# Fitting a nanobody to 6-carboxy-5,6,7,8-tetrahydropterin synthase

How does a binder cover greasy side chains when charged ones lie right beside them? This site on bacterial 6-carboxy-5,6,7,8-tetrahydropterin synthase mixes phenylalanine, methionine and valine with glutamates, arginines and histidines. All structures and binding outcomes here are computed predictions, not measurements.

Target sequence: MKFELKQHFQIESARFLPHLPASHPCSRMHGHSFKLILTLVGDLDPKIGWVIDYNDIQAVMKPFLDQIDHRVLNEVPGLENPTSELLAKWLYDKARPVLPTLVKVTVAETPATECSYPVI

Starting nanobody: EVQLVESGGGLVQPGGSLTLSCAASGFTDNIAMTAWYRQAPGKKRELVAGISRRGVTKYMDSVKGRFTISRDNAKNSVYLQMNSLRAEDTAVYYCATNVFLRHGTEEVWGQGTLVTVSS

Modelled complex:
């Protein structure tokens, strides 16, 4: 019996998009508050009755979040072109080996829009 | 709070050089990025060059190879070396920073320095 969990995080980052022309607003250096949502899918622990302890998700994710929270994303290896899509992929690729129930990472730059990776 | 002071603007002939300086004071440990913008009369302000605290740079295409941005972390200063100046480089040049807050960021601007390129 499968359950879906969602763990939300908030980070404050700065970035610029290096491949846009200087006239484009997103080529400018600016700050963003990003909402990050990890979607996990798994079976219940037969004794406890949860999929995973949310505190363990938070602890496992801390070293990855520390690389991007209050950081200039362009300085992070693999995020030299830090679009929301590539941030989602970067975080998924970092987290998946240590969270095998992780199926998706969602990045929202605003309340109105979000980007997910991978597609399921 | 971060405060910025620009200097180094002036009148120069085409082909000449200037160095702009942006000195930061206050709580400068939270500066993420520092950039030079310029605004010519009747035009929108545009990014010229930027540099992160760890030295990642961005340049607008028209200044690549002519302008160099650099930083001196000990002096909390960012410099724009402008070589091979052209009439179209005439503008007010502004220094700006993005500063991390506990939640969000703040953009801080200097008052600007005029660069005039004319024969």

Residues are numbered sequentially along each chain, without an antibody numbering scheme. Each mutant is made from, and compared with, the parent sequence, meaning the best design so far.

## I51V and F100Q

What happens when I51V in CDR2 joins F100Q in CDR3?

The calculation strongly disfavors the mutant and cannot place it reliably. Binder Ile51 only grazes target Met29, but Phe100 lies against target Ser13, Ala14, His70 and Arg71. Exchanging that ring for a flexible amide is the likelier cause.

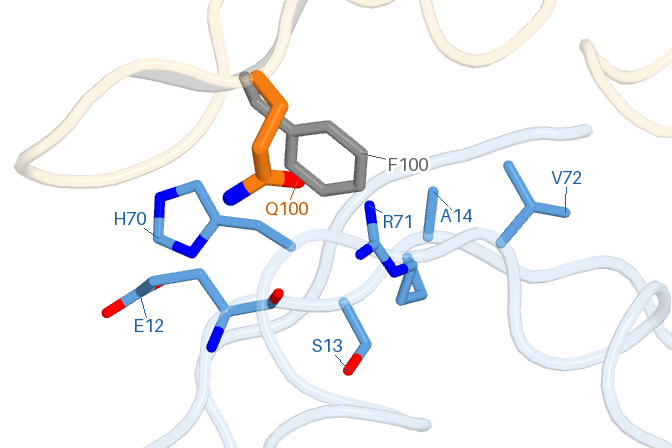
F100Q overlaid on the parent pose, with the old side chain gray, the new one orange, and target residues including Ser13, Ala14, His70 and Arg71 blue. Here and below, any dashes link polar atoms that lie close in one sampled model; the discussion ignores those that don't recur across predictions.

## A32V and H103Q

How do A32V in CDR1 and H103Q in CDR3 fare?

They are heavily disfavored, and no dependable complex emerges. Binder Ala32 just reaches target Ala14 and Val72, while His103 brushes target Glu12. Such light contacts explain little, though a branched valine may lack room.

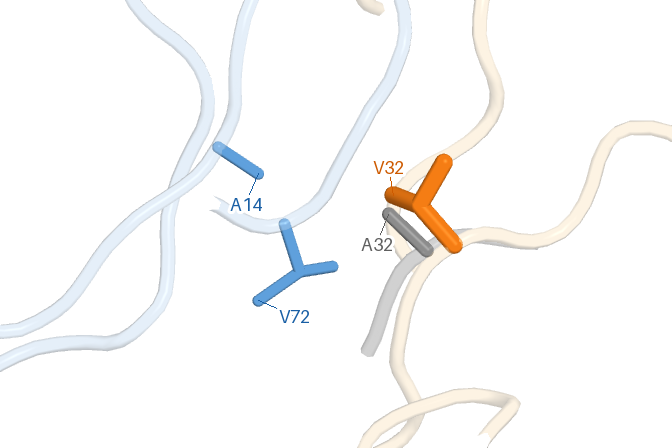
A32V beside target Ala14 and Val72.

## R54K and F100S

What follows from R54K in CDR2 with F100S?

The pair is strongly disfavored, leaving the binding mode uncertain. Binder Arg54 rests on target Glu75 and forms a backbone hydrogen bond to it. Lysine preserves the charge, whereas serine removes the whole ring at 100, so suspicion falls mainly on F100S.

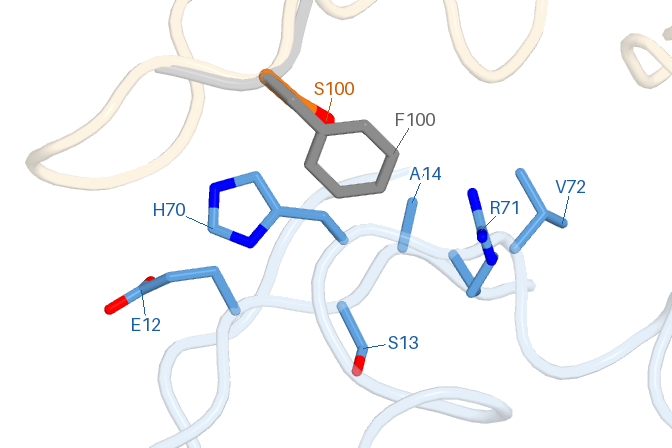
F100S on the parent pose, near target Ser13, Ala14, His70 and Arg71.

## V56S and K58V

What if CDR2 takes V56S and K58V?

The calculation disfavors this by a wide margin and settles on no clear placement. Both original side chains cover target Phe16. Binder Val56 also meets target Asn74 and Glu75, and Lys58 hydrogen-bonds to the target backbone at Pro18 and Leu20. Serine offers less nonpolar surface and valine lacks lysine's amine, so either could matter.

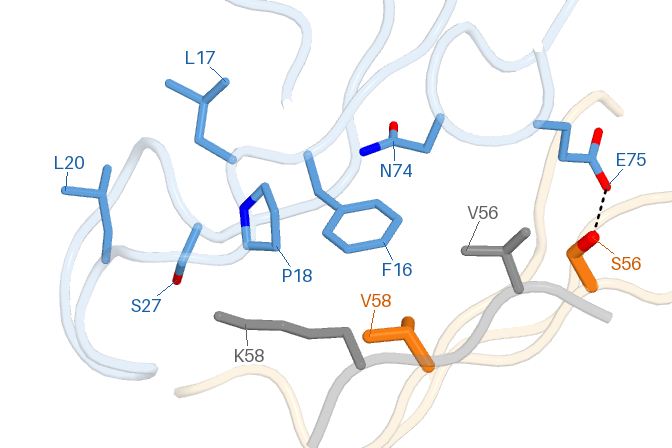
V56S and K58V with target Phe16, Pro18, Leu20, Asn74 and Glu75.

## G50N and F100S

How does G50N in CDR2 combine with F100S?

This mutant is also sharply disfavored, with no trustworthy pose. Binder Gly50 scarcely contacts target Met29. Asparagine may be too polar for that neighbor, but losing the binder's Phe100 ring could be explanation enough.

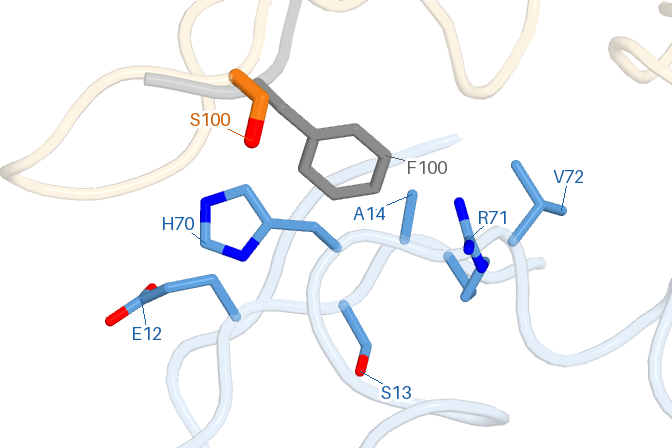
F100S superimposed on the parent pose among target Ala14, His70 and Arg71.

## S52N

What does S52N in CDR2 do alone?

It is strongly disfavored by the calculation, and the complex becomes uncertain. Binder Ser52 fits against target Val72 and Glu75, hydrogen-bonding to the latter. Asparagine can also donate hydrogen bonds, so size or geometry is the probable obstacle.

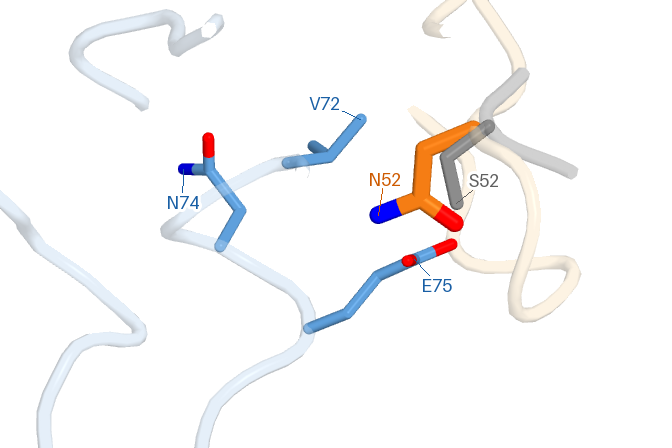
S52N laid onto the parent pose beside target Val72, Asn74 and Glu75.

## R54L and F100Y

Where do R54L and F100Y lead?

The calculation heavily disfavors them and finds no convincing arrangement, so the starting design remains the parent sequence. Leucine removes a positive charge near target Arg71 and Glu75. Tyrosine keeps the ring at binder position 100 but adds a hydroxyl, which may be hard to accommodate. This mutant cannot separate the two effects.

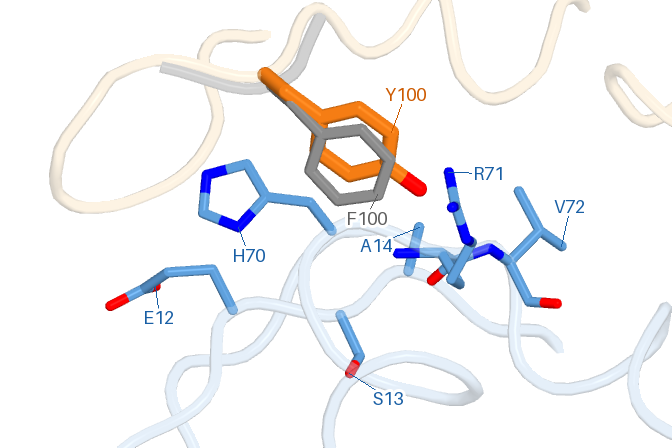
F100Y on the parent pose with target Ser13, Ala14, His70 and Arg71.

## R102L and T105I

What comes of R102L and T105I in CDR3?

The pair is favored by the calculation, and both enter the parent sequence. Binder Thr105 contacts only target Gly31, whereas Ile105 also reaches Glu12 and Ser13, plausibly covering more of the target's strands. Leu102 grazes target His70 as arginine does, without brushing Glu12. Elsewhere, binder Met33 gains target Ala14 and Arg15, and binder Val56 loses target Asn74. Neither substitution can take sole credit.

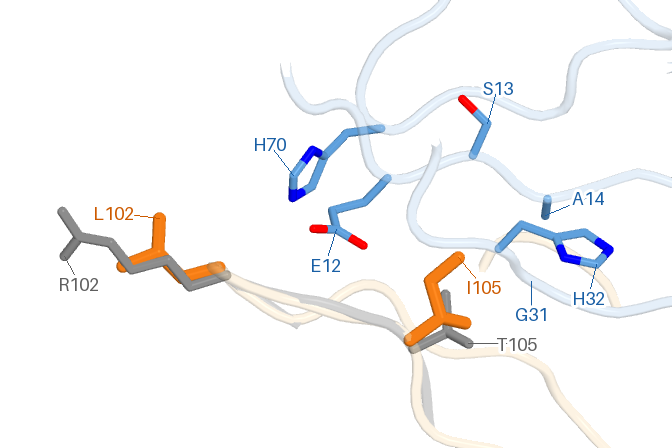
R102L and T105I with target Glu12, Ser13, Gly31 and His70.

## A32V and L102D

How does A32V behave alongside L102D?

The mutant is strongly disfavored and has no reliable pose. Aspartate puts a negative charge where binder Leu102 skims target His70, perhaps too near target Glu12. Yet A32V, beside target Ala14 and Val72, now appears in two heavily disfavored mutants and may itself be responsible.

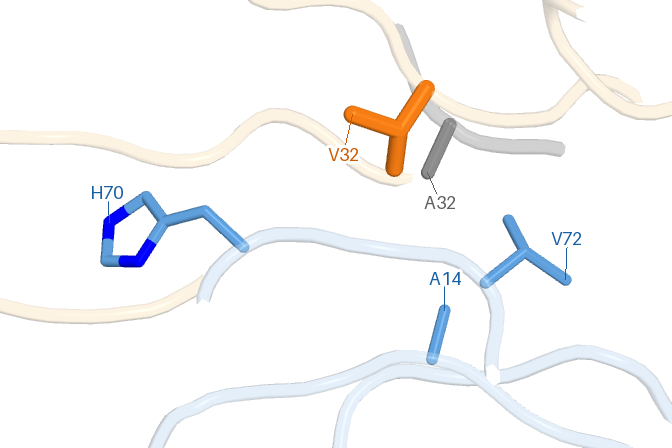
A32V near target Ala14, His70 and Val72.

## V56Y

What is the effect of an aromatic ring introduced by V56Y?

The calculation disfavors it. Binder Tyr56 keeps valine's contact with target Phe16 and adds Asn74 and Glu75. However, binder Arg54 loses its backbone hydrogen bond to Glu75 and presses against the like-charged target Arg71. Binder Lys58 loses its bond to target Leu20, and binder Met33 leaves target Arg15. The larger ring seems to gain contact at its neighbors' expense.

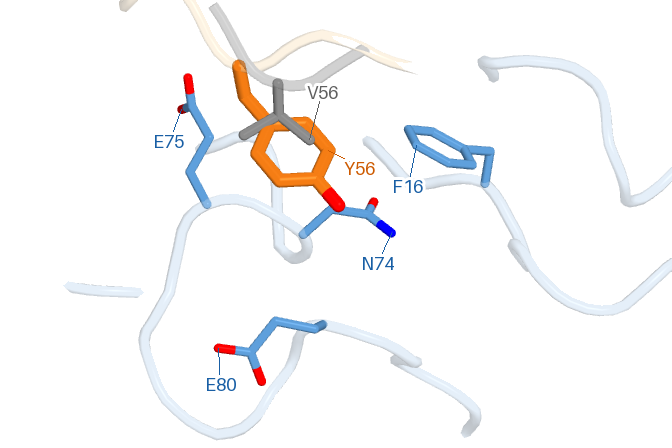
V56Y with target Phe16, Asn74 and Glu75.

## M33L and I105T

What happens with M33L in CDR1 and the reversion I105T?

They are neither favored nor disfavored, and the parent sequence stays. Like methionine, binder Leu33 contacts target Ala14, Arg15, Phe16, Met29 and Val72. Thr105 gives up target Glu12 and Ser13, while binder Arg54 gains a salt bridge to target Glu75 and nears target Arg71. These effects may cancel, or the extra reach of Ile105 may matter little.

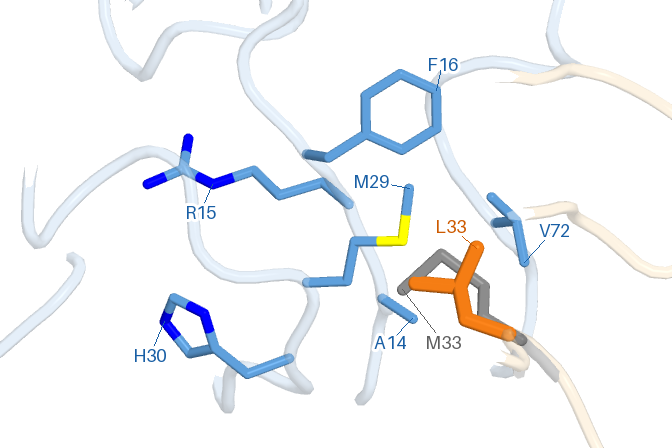
M33L among target Ala14, Arg15, Phe16, Met29 and Val72.

## S52K

How does S52K, a positive charge near a target glutamate, fare?

It is disfavored by a large margin, with no credible placement. Lysine could in principle pair with target Glu75, the hydrogen-bond partner of binder Ser52. Taken with S52N, the result suggests that there is room only for a small side chain.

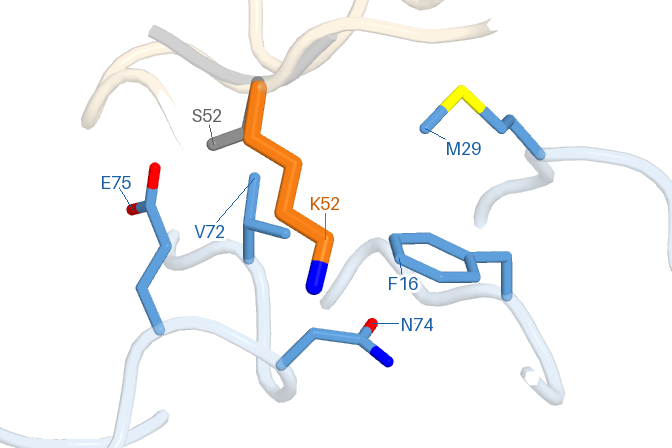
S52K overlaid on the parent pose near target Phe16, Val72 and Glu75.

## G50L and H103Y

What do G50L and H103Y do together?

The calculation favors them, and both are carried forward. Where binder Gly50 hardly reaches target Met29, Leu50 rests against target Phe16. Framework Leu47 gains contact with target Arg28, binder Lys58 shifts its hydrogen bonding from the backbone of target Pro18 and Leu20 to that of Ser27, and binder Arg54 approaches target Arg71. Tyr103, like histidine, only brushes target Glu12. Leucine filling a nonpolar gap is thus the likelier explanation, though it is not tested alone.

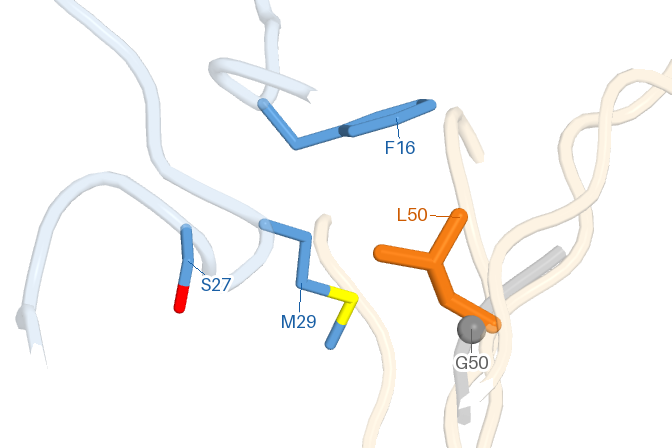
G50L with target Phe16, Ser27 and Met29.

## M33Y and N98Y

What about two tyrosines, M33Y and N98Y in CDR3?

This mutant is disfavored by the calculation. Binder Tyr33 touches target Met29 and hydrogen-bonds to its backbone, but abandons target Ala14, Arg15, Phe16 and Val72. Binder Asn98 lies against Met29, whereas Tyr98 finds no lasting partner. Binder Ala35 also leaves Met29, and framework Tyr37 and Leu47 leave target Arg28, as though the added bulk pries the surfaces apart.

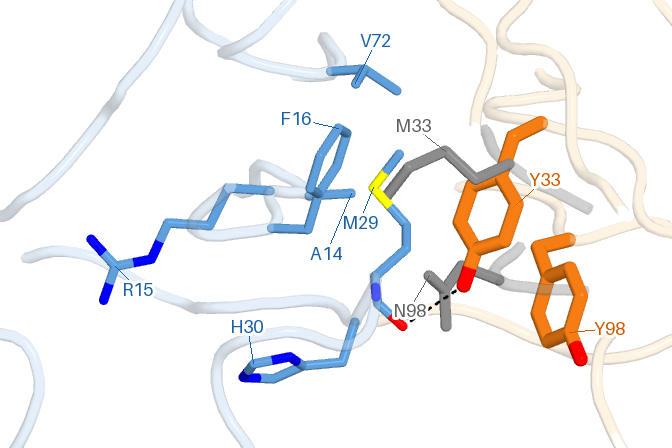
M33Y and N98Y with target Ala14, Phe16, Met29 and Val72.

## T34W and K58T

How does the design respond to T34W in CDR1 with K58T?

The pair is strongly disfavored. Binder position 34 only skims target Met29 with either side chain. Thr58 still meets target Phe16 but lacks lysine's hydrogen bond to the target Ser27 backbone. That loss may contribute, as may tryptophan's bulk within the nanobody, but the contacts do not fully explain so large a drop.

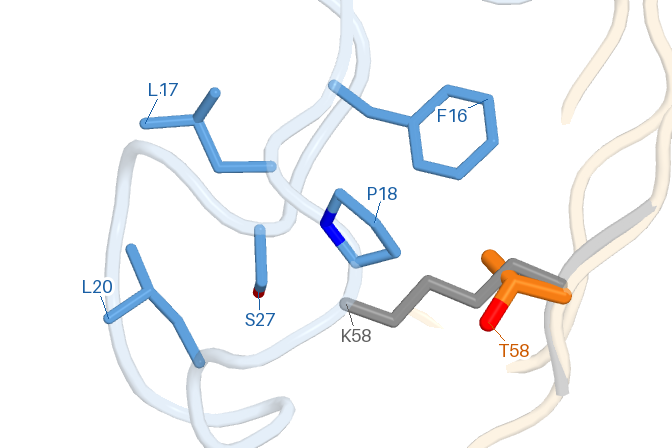
K58T near target Phe16, Pro18, Leu20 and Ser27.

## G55K

What does G55K bring to CDR2?

The calculation shows no real preference, so glycine stays. Either residue makes only glancing contact with target Glu75, and the added charge appears to find no firm partner.

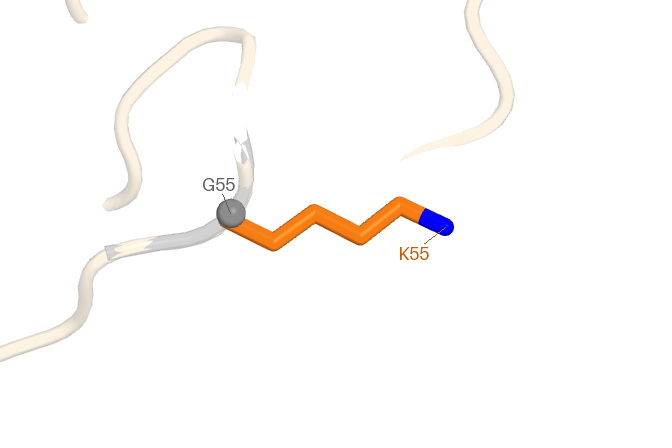
G55K, with no target residue near enough to be drawn.

## N98L

What results from exchanging an amide for a hydrocarbon in N98L?

The substitution is favored by the calculation and joins the parent sequence. Binder Leu98 keeps asparagine's contact with target Met29 and adds His30, although binder Met33 loses target Ala14. Leucine is similar in shape to asparagine and probably suits the neighboring methionine because it has no polar group to bury.

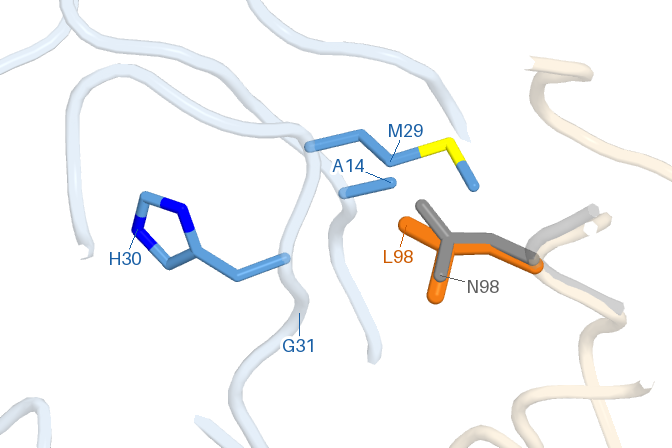
N98L beside target Met29 and His30.

## R54L

How does R54L fare by itself?

It is about level with the parent sequence and is not kept. Binder Leu54 preserves the packing and backbone hydrogen bond with target Glu75 and removes the like charge near target Arg71, while binder Leu50 loses contact with target Met29. This tolerance points to F100Y as the problem in the earlier pairing, although the parent has since changed.

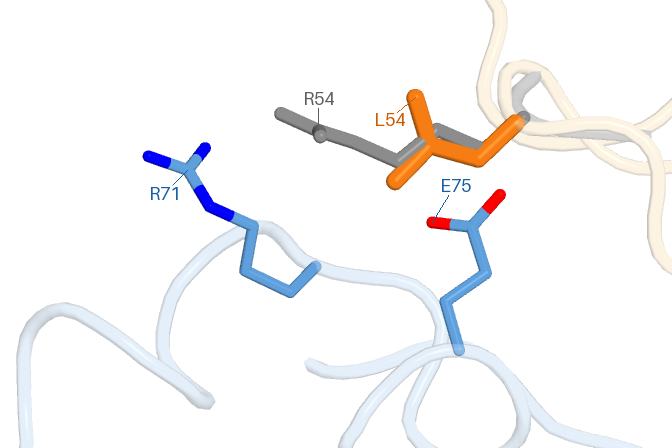
R54L with target Arg71 and Glu75.

## M33E and L98Y

What happens when M33E accompanies L98Y?

The calculation strongly disfavors the mutant and yields no dependable complex. Binder Met33 covers target Phe16, Met29 and Val72, and Leu98 meets target Met29 and His30. Burying glutamate there is probably costly, and tyrosine may again be too large, but their shares are unknown.

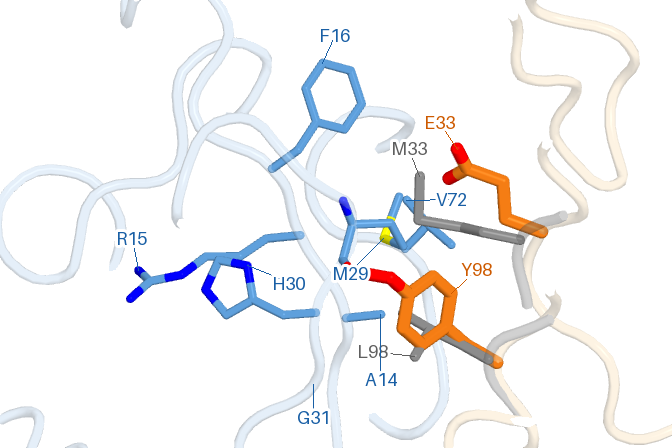
M33E and L98Y among target Phe16, Met29, His30 and Val72.

## The resulting nanobody

The best design carries G50L, N98L, R102L, H103Y and T105I. The calculation strongly favors it over the start and predicts its interface with confidence.

Final sequence: EVQLVESGGGLVQPGGSLTLSCAASGFTDNIAMTAWYRQAPGKKRELVALISRRGVTKYMDSVKGRFTISRDNAKNSVYLQMNSLRAEDTAVYYCATLVFLLYGIEEVWGQGTLVTVSS

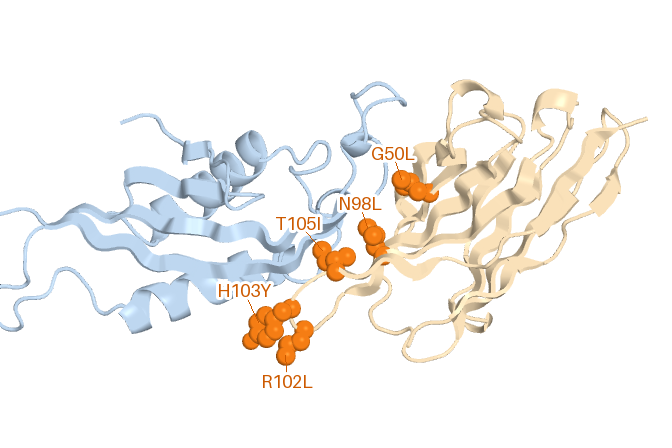
The whole final complex, with the target pale blue, the binder pale orange and the side chains that differ from the start as orange spheres.

## What does this target want from a binder?

The predictions favor medium-sized nonpolar side chains over target Phe16, Met29 and Val72: methionine or perhaps leucine at binder position 33, leucine at 50 and 98, and valine at 56. They also favor keeping binder Phe100 against target Ala14, His70 and Arg71, although it is never changed alone. Nearby, binder Ile105 covers the target's strands, and CDR3 makes backbone hydrogen bonds to target Glu12 and His70.

Among polar contacts, the predictions favor the binder's small Ser52 at target Glu75 and, less certainly, its long Lys58 reaching the target backbone. Charge at binder positions 54 and 55 seems to matter little. The predictions argue against enlarging position 52 or placing tyrosine at 56. On the evidence of paired substitutions only, they also discourage valine at 32, glutamate at 33, aspartate at 102, and tyrosine at 33, 98 or 100.